# Edits to an antibody Fv modelled against Nocardia amicyanin

The surface of Nocardia amicyanin covered by the binder consisted mostly of loops, with a few strand residues, and mixed nonpolar, polar and charged side chains. All structures and outcomes described here were computed predictions, not measurements, and real binding may differ.

Target sequence: MKFSPATLTVKTGDTVTWKFADRVPHAVQGIGDAAMGINSPIFTKGEWSYTFPVAGTYRYLCPLHPDMRGTVTVQ

Starting Fv: VH: QVQLVQSGAEVKKPGSSVKVSCKASGGTSDTDIIHWVRQAPGQGLEWMGGILISADYTDYNQRFKGRVTITADESTSTAYMELSSLRSEDTAVYYCARTNFYTRGGYIFDYWGQGTLVTVSS VL: DIVMTQTPLSLSVTPGQPASISCRSSQSFDGDDGYVRLHWYLQKPGQSPQLLIYFVSNRDSGVPDRFSGSGSGTDFTLKISRVEAEDVGVYYCMQNRFKQRTFGQGTKLEIK

Co-folded model of the target and the binder:
């Protein structure tokens, strides 16, 4: 299982939407203290969104599947 | 406060199965995962798998593929581990342990059961 | 599979002397933005394992400050500045960053 795309570049103020359709429970959890507004509920389908107001590199994972990781670069 | 209480010691013959229970006193939350970790005599710790009770979702160590089944009863906050086709090398203490997504940054085994000795002998 | 290799496997220490335990991972934790998912557990004789240090260097509640953790990349170290009789047991590093949670083989600490 992987996030796709695993890396994404966006601009400040952009909203990223995570969608899951595989009926496996997932969540989106940010990695690192300083950046952690990324904290979705657990869901098996549907979508969850987060708006990035500050430039930076934001890494995240699925806490149920820690090898599922992604990065949002905000410019 | 969480306490994990496991079922008692068992003696089993090779080829049989064992089912160990782990009850979370005080209940479980939607983000609790109950894991199973075993320790053969004089040996180290080996993670077997875990279950997210709220979603009945399991993740297994591939080394036990086909032999371990982890289940849960959410109404009693109890997880179960069943190991089939027992061999003498499955003699071990079997621990349950909890993780929570949101405590200490997630996935740390913060509470452990007392352990259940399973002895496999002919 | 990720292999966690501990050295030494056994350690005999005179009370009051320092001890150092190494844990090496077969894969690097590079890129884990300040939360390297490498942890240490202590299993005292006849007891369940207990959390000692999480995320490389954070002591769990009630752990004395003579315990410290450090490391990055593939190499991690647990240090005890002055060993006491209550420190006897088996120390395990554990990783929960990659697909399978894995423990090191353990390091048995004894009092000399």
């Amino acid at each position: 299982m992987k996030f796709s795309p695993a890396t994404l570049t966006v601009k400040t103020g952009d909203t990223v939407t995570w969608k899951f359709a595989d009926r496996v429970p997932h969540a989106v959890q940010g990695i690192g203290d300083a950046a952690m507004g990324i904290n979705s509920p657990i869901f098996t389908k549907g979508e969850w969104s987060y708006t990035f107001p500050v430039a930076g590199t934001y890494r995240y994972l699925c806490p149920l599947h820690p090898d599922m990781r992604g990065t949002v670069t905000v410019q | 406060q969480v306490q994990l209480v496991q079922s008692g010691a068992e003696v089993k013959k090779p080829g049989s199965s064992v089912k160990v229970s782990c009850k979370a006193s005080g209940g479980t939350s939607d983000t609790d995962i109950i894991h199973w970790v075993r320790q053969a005599p004089g040996q180290g710790l080996e993670w077997m798998g875990g279950i997210l009770i709220s979603a009945d979702y399991t993740d297994y160590n591939q080394r036990f593929k086909g032999r371990v089944t982890i289940t849960a009863d959410e109404s009693t906050s109890t997880a179960y581990m069943e190991l089939s086709s027992l061999r003498s090398e499955d003699t071990a203490v079997y621990y349950c342990a909890r993780t929570n997504f949101y405590t200490r940054g997630g996935y740390i085994f913060d509470y452990w059961g007392q352990g259940t000795l399973v002895t496999v002998s002919s | 599979d990720i292999v966690m290799t501990q050295t030494p496997l056994s350690l005999s220490v005179t009370p009051g002397q320092p001890a150092s335990i190494s844990c090496r991972s077969s894969q690097s934790f590079d890129g884990d933005d300040g939360y390297v998912r490498l942890h240490w557990y202590l299993q005292k004789p006849g007891q369940s394992p207990q959390l000692l240090i999480y995320f490389v260097s954070n002591r769990d509640s009630g752990v004395p400050d003579r315990f410290s953790g450090s490391g990055s990349g593939t190499d991690f170290t647990l240090k005890i500045s002055r060993v006491e009789a209550e420190d006897v047991g088996v120390y395990y590093c554990m990783q929960n960053r990659f697909k399978q949670r894995t423990f090191g083989q353990g390091t048995k600490l004894e009092i000399k």

Residues were numbered sequentially along each chain, not by an antibody convention. Each candidate was made from the running best, initially the starting Fv, and its edits were discarded unless stated otherwise.

(1) Relative to the running best, heavy-chain Leu52Tyr and Tyr107His with light-chain Asp32Ser were predicted to bind worse. The edits lay in CDR-H2, CDR-H3 and CDR-L1, respectively. Neither Fv could be placed reliably on the target, so contacts offered no explanation.

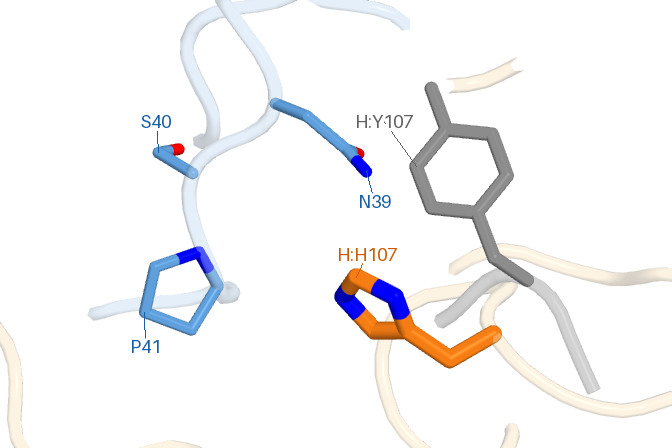
Heavy-chain Tyr107His near target Asn39, Ser40 and Pro41, with the old binder overlaid on the new pose (old side chain gray, new orange, target residues blue). Dashes in these pictures mark polar contacts in a single prediction; the text counts only contacts that most of the models share.

(2) Heavy-chain Phe101Ser with light-chain Asp33Ile was flagged for a predicted loss of affinity. The edits removed an aromatic ring from CDR-H3 and a negative charge from CDR-L1. The binding mode remained uncertain, and the loss could not be traced to either.

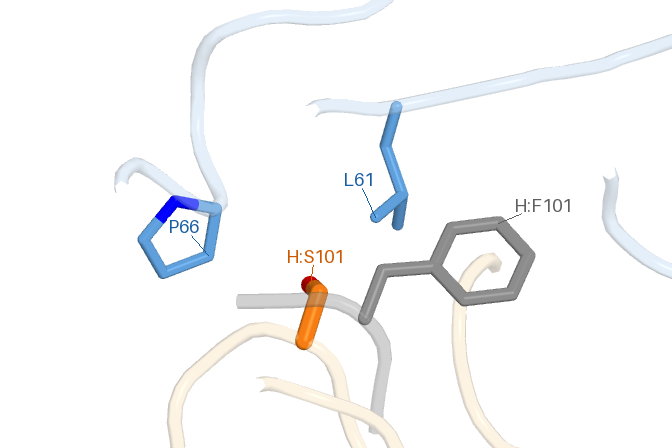
Heavy-chain Phe101Ser near target Leu61 and Pro66, with the old binder overlaid on the new pose.

(3) The heavy-chain Ala55Phe variant gained predicted affinity. Where the parent had no dependable placement, the new CDR-H2 ring rested against target Pro25, Ile42 and Thr44. Phenylalanine can bury much more nonpolar surface than alanine, and it probably gave the loop an anchor on this patch. The edit was carried forward.

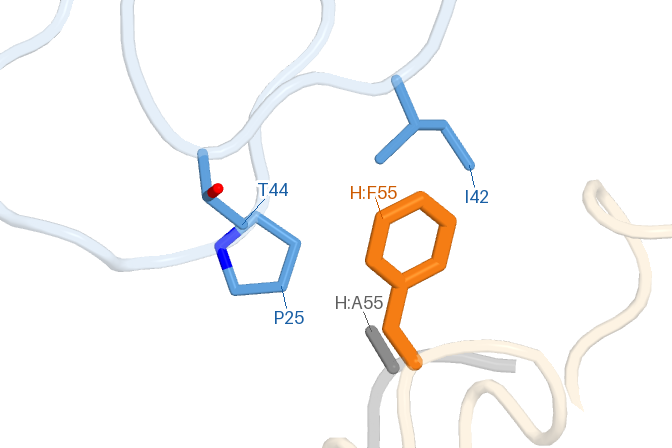
Heavy-chain Ala55Phe with target Pro25, Ile42 and Thr44.

(4) Compared with the running best, heavy-chain Gly105Met and Tyr107Val with light-chain Gly31Asp were predicted to bind far better. In CDR-H3, Gly105 had made no consistent contact, whereas methionine lay against target Gln29 and Met36 and formed a backbone hydrogen bond to Gln29. Heavy-chain Val107 gave up the tyrosine's hydrogen bond to target Gln29 and its packing against target Leu61 and Pro63. In CDR-L1, Asp31 turned a marginal contact with target Arg59 into a salt bridge. Light-chain Asp32 also engaged target Arg59 and Ile31, and light-chain Tyr35 reached target Met36. Charge pairing and added nonpolar burial plausibly both helped, although no edit was isolated. All three were carried forward.

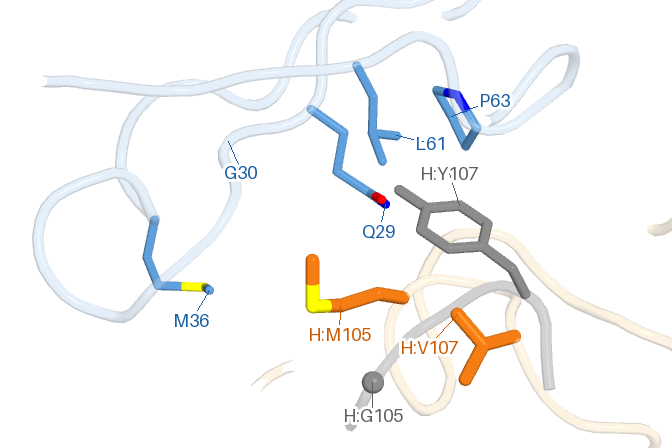
Heavy-chain Tyr107Val and Gly105Met with target Gln29, Gly30, Met36, Leu61 and Pro63.

(5) Heavy-chain Tyr57Phe with light-chain Asn96Asp and Arg97Tyr was flagged for a large predicted loss of affinity. In CDR-H2, Phe57 still covered target Val24 and Pro25 but, lacking the hydroxyl, lost the hydrogen bond to target His65. In CDR-L3, position 96 still only grazed target Pro66, and Tyr97 stayed against target Arg69 without the former like charge. Elsewhere CDR-H3 gained hydrogen bonds, while light-chain Tyr35 lost its bond to target Asp33. The missing hydroxyl may have contributed, but the edits could not be separated.

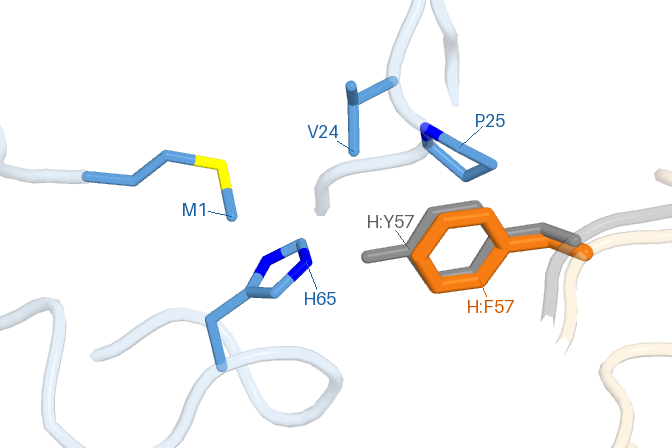
Heavy-chain Tyr57Phe with target Met1, Val24, Pro25 and His65.

(6) The light-chain Arg97Glu variant lost predicted affinity. Arginine had lain against target Arg69 despite their like charges, and glutamate instead formed a salt bridge and a backbone hydrogen bond with it. However, among other shifts, light-chain Asp32 lost its salt bridges to target Arg59 and Arg69 and its contact with target Ile31. The locally attractive pairing apparently came at the expense of CDR-L1.

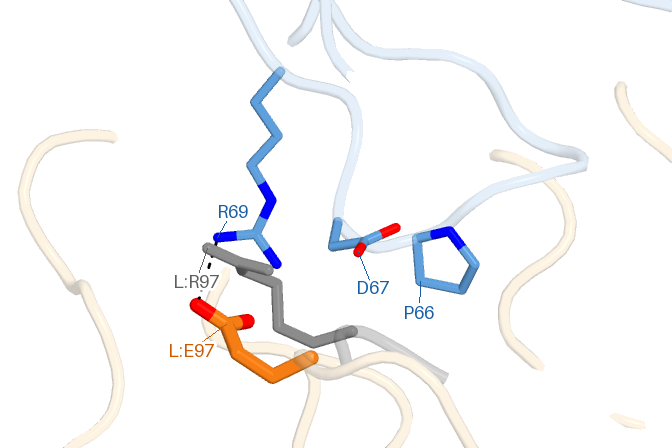
Light-chain Arg97Glu with target Pro66, Asp67 and Arg69.

(7) Relative to the running best, light-chain Tyr35Asn was expected to bind worse. This CDR-L1 tyrosine had spanned target Gly32, Asp33 and Met36 and hydrogen-bonded to that aspartate. Asparagine only brushed target Gly32, and light-chain Asp32 lost its contacts with target Ile31 and Arg69. The short amide probably lacked the reach and flat surface of tyrosine.

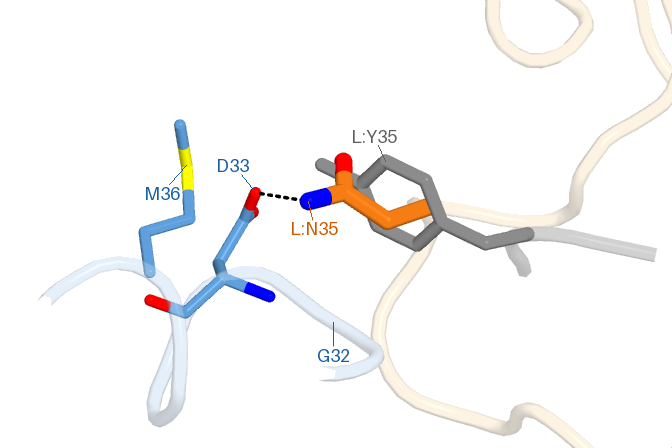
Light-chain Tyr35Asn with target Gly32, Asp33 and Met36.

(8) For heavy-chain Ile33Trp with light-chain Asp30Gln and Asp33Gly, the prediction flagged a large loss of affinity. Tryptophan in CDR-H1 met target Leu64 as isoleucine had, and light-chain position 30 exchanged a faint contact with target Arg69 for one with Arg59. Light-chain Gly33 abandoned the salt bridge to target Arg59, while light-chain Tyr35 lost packing against target Asp33 and Met36. Removing acids opposite the target arginines was a plausible cause, although the bulky tryptophan could not be excluded.

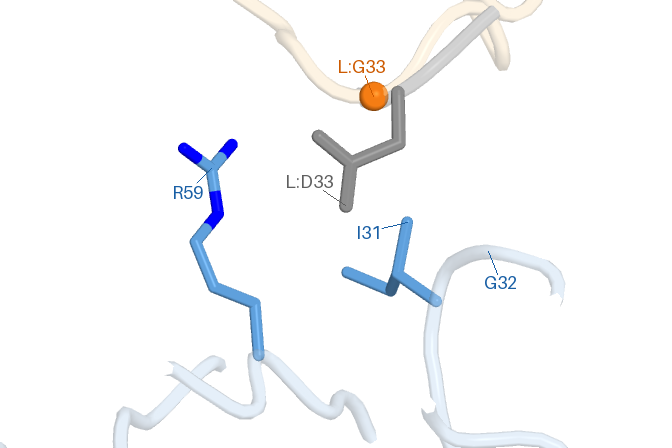
Light-chain Asp33Gly with target Ile31, Gly32 and Arg59.

(9) The heavy-chain Asp30Arg variant kept about the same predicted affinity. The CDR-H1 aspartate had only skimmed target Ile42, and arginine made no persistent contact. This peripheral position seemed indifferent to charge reversal, and the running best was unchanged.

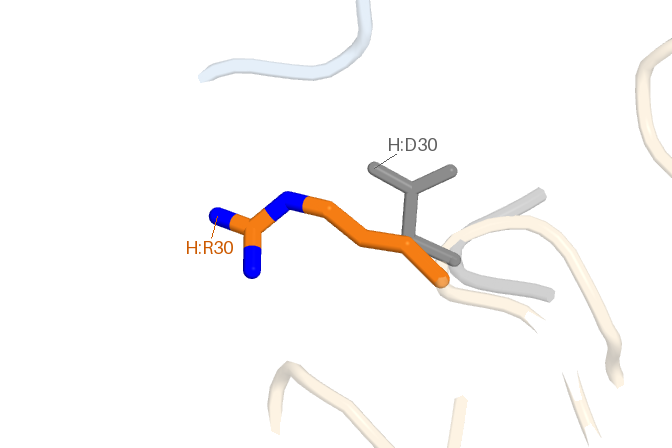
Heavy-chain Asp30Arg, with no target residue close enough to be drawn.

(10) Against the running best, light-chain Arg37Phe was predicted to bind worse. The CDR-L1 arginine had touched target Leu61 while sitting near the like charge of target Arg69, and phenylalanine packed against both. Light-chain Tyr35, however, gained contact with target Ile31 while losing its hold on target Asp33 and Met36, including the hydrogen bond. This rearrangement may have outweighed any relief of repulsion.

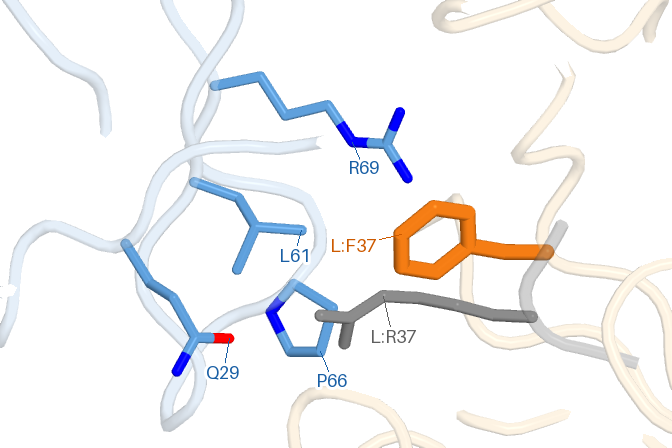
Light-chain Arg37Phe with target Gln29, Leu61, Pro66 and Arg69.

(11) Heavy-chain Met105Leu was flagged for a predicted loss of affinity. Leucine lay against target Ile31 instead of Gln29 and Met36, and the backbone hydrogen bond to target Gln29 disappeared. Despite some new contacts elsewhere, light-chain Tyr35 also disengaged from target Asp33. The flexible, unbranched methionine probably fitted this site better than a branched side chain of similar size.

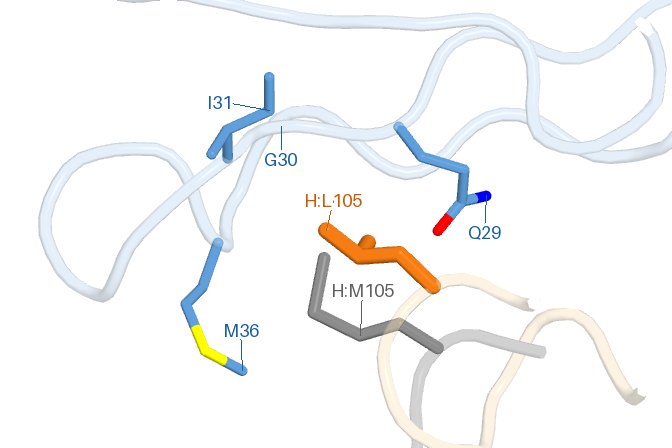
Heavy-chain Met105Leu with target Gln29, Gly30, Ile31 and Met36.

(12) The variant with heavy-chain Ile33Thr and light-chain Asn96Ser and Arg97Leu lost predicted affinity by a wide margin. Threonine gave up the isoleucine's packing against target Leu64. Light-chain Ser96 remained marginal at target Pro66, while Leu97 traded close contact with target Arg69 for glancing contacts with target Pro66, Asp67 and Arg69. Light-chain Phe98 gained contact with target Asp67, but thinner packing on both chains may have counted for more.

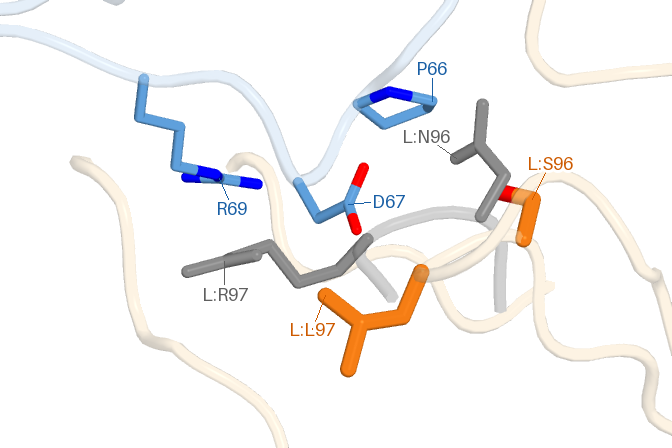
Light-chain Arg97Leu and Asn96Ser with target Pro66, Asp67 and Arg69.

(13) Relative to the running best, heavy-chain Ile33Val and Tyr102Phe with light-chain Tyr35His were predicted to bind far worse. Valine scarcely reached target Leu64, and phenylalanine in CDR-H3 kept a faint contact with target Asn39 but not Ser40. Histidine retained target Gly32 but lost Asp33 and Met36. Light-chain Asp33 also lost its salt bridge to target Arg59. Each conservative edit shortened a side chain at the interface, and the costs may have accumulated.

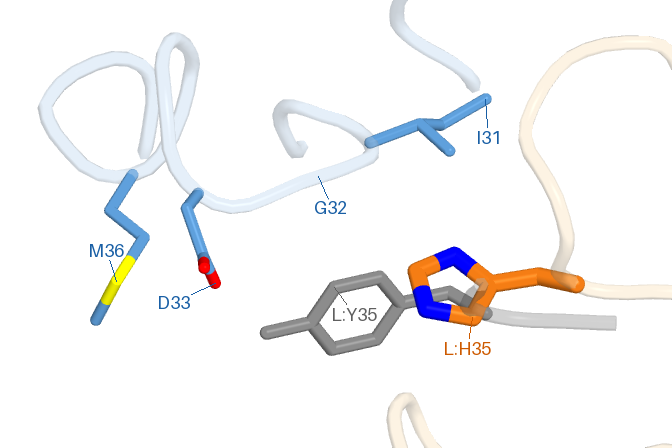
Light-chain Tyr35His with target Ile31, Gly32, Asp33 and Met36.

(14) For heavy-chain Phe55Trp and Phe101Tyr with light-chain Arg97Phe, the prediction flagged a loss of affinity. Heavy-chain Trp55 and light-chain Phe97 kept their predecessors' packing partners. Heavy-chain Tyr101 added hydrogen bonds to target Gln29 and Asn39 and to the backbone of target Val28 and Ser40, but left target Ile42 and Leu64. Interface hydrogen bonds replace bonds to water, so they may not have repaid the lost nonpolar contact, though the other edits could also have been responsible.

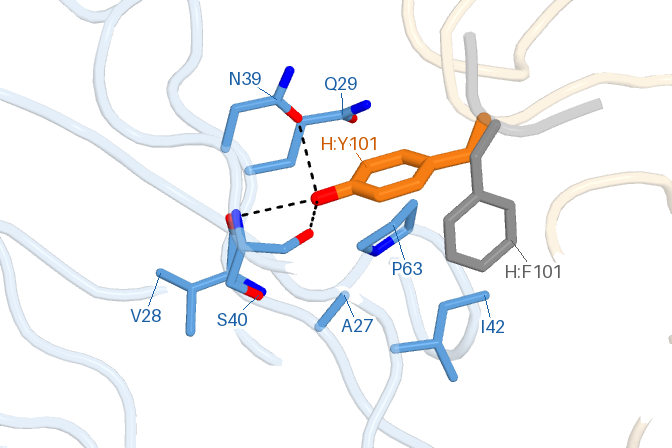
Heavy-chain Phe101Tyr with target Ala27, Val28, Gln29, Asn39, Ser40, Ile42 and Pro63.

(15) The variant with heavy-chain Ile53Pro and light-chain Arg37Tyr and Arg97Leu lost a great deal of predicted affinity. Heavy-chain position 53 had no stable contact before or after, although proline could have strained CDR-H2. Light-chain Tyr37 stayed against target Leu61, whereas Leu97 hardly reached target Arg69. Although like charges near target Arg69 were removed, light-chain Asp32 lost its salt bridge to that residue, which may have contributed.

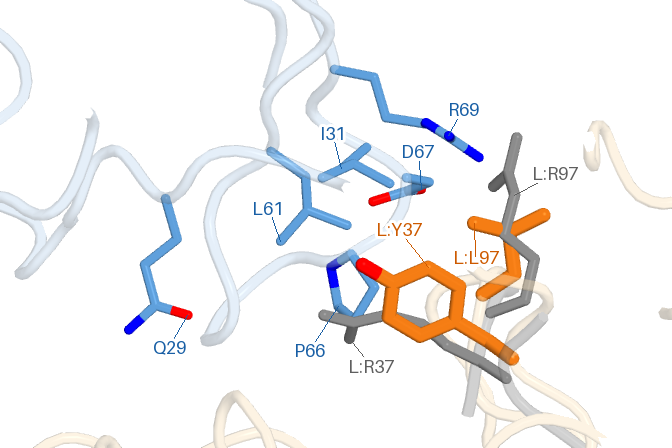
Light-chain Arg37Tyr and Arg97Leu with target Gln29, Ile31, Leu61, Pro66, Asp67 and Arg69.

(16) Compared with the running best, light-chain Asp30Leu and Asn96Asp were expected to bind worse. Leucine lost a faint contact with target Arg69, and position 96 still only grazed target Pro66. Elsewhere CDR-H3 gained hydrogen bonds, but light-chain Asp32 lost its salt bridge to target Arg59 and heavy-chain Met105 its packing against target Gln29. The effect may therefore have been indirect.

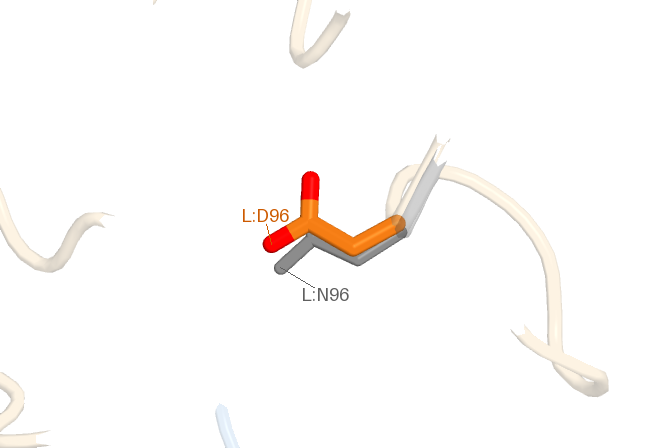
Light-chain Asn96Asp, with no target residue close enough to be drawn.

(17) Heavy-chain Tyr102Asn was flagged for a predicted loss of affinity. Tyrosine had lightly touched target Asn39 and Ser40, and asparagine kept only the former contact. So small a change did not clearly explain the result.

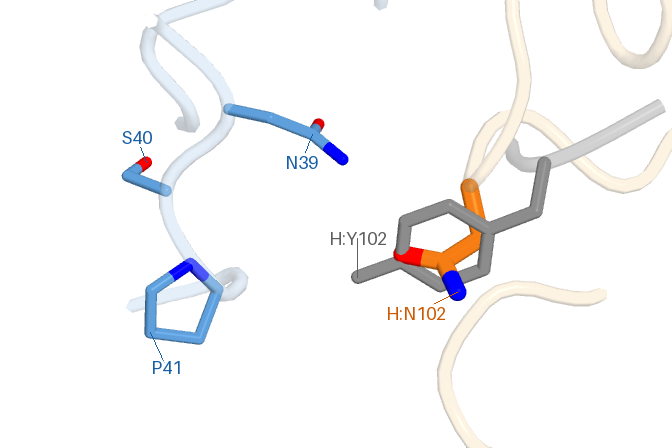
Heavy-chain Tyr102Asn with target Asn39, Ser40 and Pro41.

(18) The variant with heavy-chain Asp30Arg and Phe101Ile gained predicted affinity. Position 30 stayed marginal at target Ile42. Isoleucine kept the ring's contacts with target Ile42 and Pro63, released Ala27 and Leu64, and formed a backbone hydrogen bond to target Gln29. Heavy-chain Tyr102 settled against target Asn39 and bonded to the backbone of Ser40, while heavy-chain Met105 reached target Ile31. Light-chain Tyr35 lost packing against target Asp33 and Met36 but kept its hydrogen bond. Because Asp30Arg alone had been neutral, Phe101Ile was the likelier cause, perhaps by letting CDR-H3 seat more closely. The same new bonds had appeared in poorer candidates, so they were not a full explanation. Both edits were carried forward.

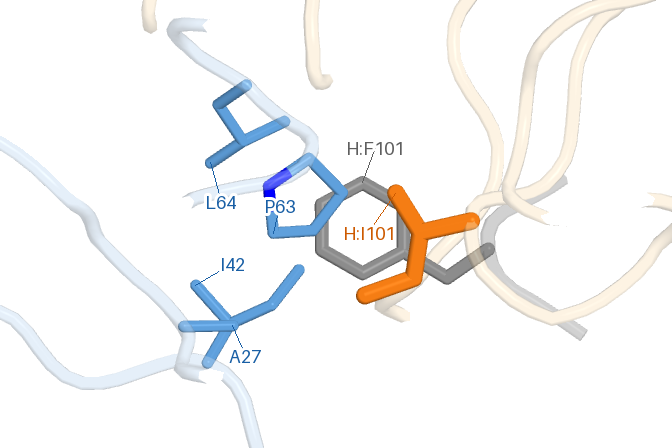
Heavy-chain Phe101Ile with target Ala27, Ile42, Pro63 and Leu64.

Candidate 18 was the best design overall, with a confidently modelled interface and far better predicted binding than the starting Fv. It carried heavy-chain Asp30Arg, Ala55Phe, Phe101Ile, Gly105Met and Tyr107Val, and light-chain Gly31Asp.

Final Fv: VH: QVQLVQSGAEVKKPGSSVKVSCKASGGTSRTDIIHWVRQAPGQGLEWMGGILISFDYTDYNQRFKGRVTITADESTSTAYMELSSLRSEDTAVYYCARTNIYTRMGVIFDYWGQGTLVTVSS VL: DIVMTQTPLSLSVTPGQPASISCRSSQSFDDDDGYVRLHWYLQKPGQSPQLLIYFVSNRDSGVPDRFSGSGSGTDFTLKISRVEAEDVGVYYCMQNRFKQRTFGQGTKLEIK

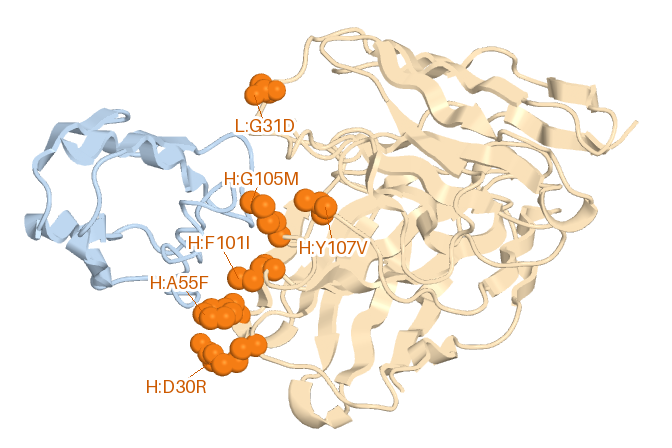
The final complex, with the target pale blue, the binder pale orange and side chains that differ from the start shown as orange spheres.

The predictions favored nonpolar heavy-chain side chains over target Pro25, Ile42, Pro63 and Leu64, supplied by an aromatic Phe55 and by aliphatic Ile33, Leu52 and Ile101. They also favored a flexible heavy-chain Met105 beside target Gln29 and Ile31. Tyrosines combined packing with hydrogen bonds: heavy-chain Tyr57 to target His65, heavy-chain Tyr102 to the target Ser40 backbone, and light-chain Tyr35 to target Asp33. Opposite target Arg59 and Arg69, an acidic CDR-L1 was preferred. Light-chain Asp30, Asp32 and Asp33 made those salt bridges in the final model, although the introduced Asp31 was no longer among the main contacts.

The predictions disfavored shortening those tyrosines, branching at heavy-chain 105, replacing heavy-chain Ile33 and removing CDR-L1 acids, though several of these changes were seen only in combination. They also favored keeping light-chain Arg37 and Arg97 despite the nearby target Arg69, and Arg97 ultimately paired with target Asp67. Every candidate that replaced either arginine was predicted to bind worse, even when the replacement looked better locally.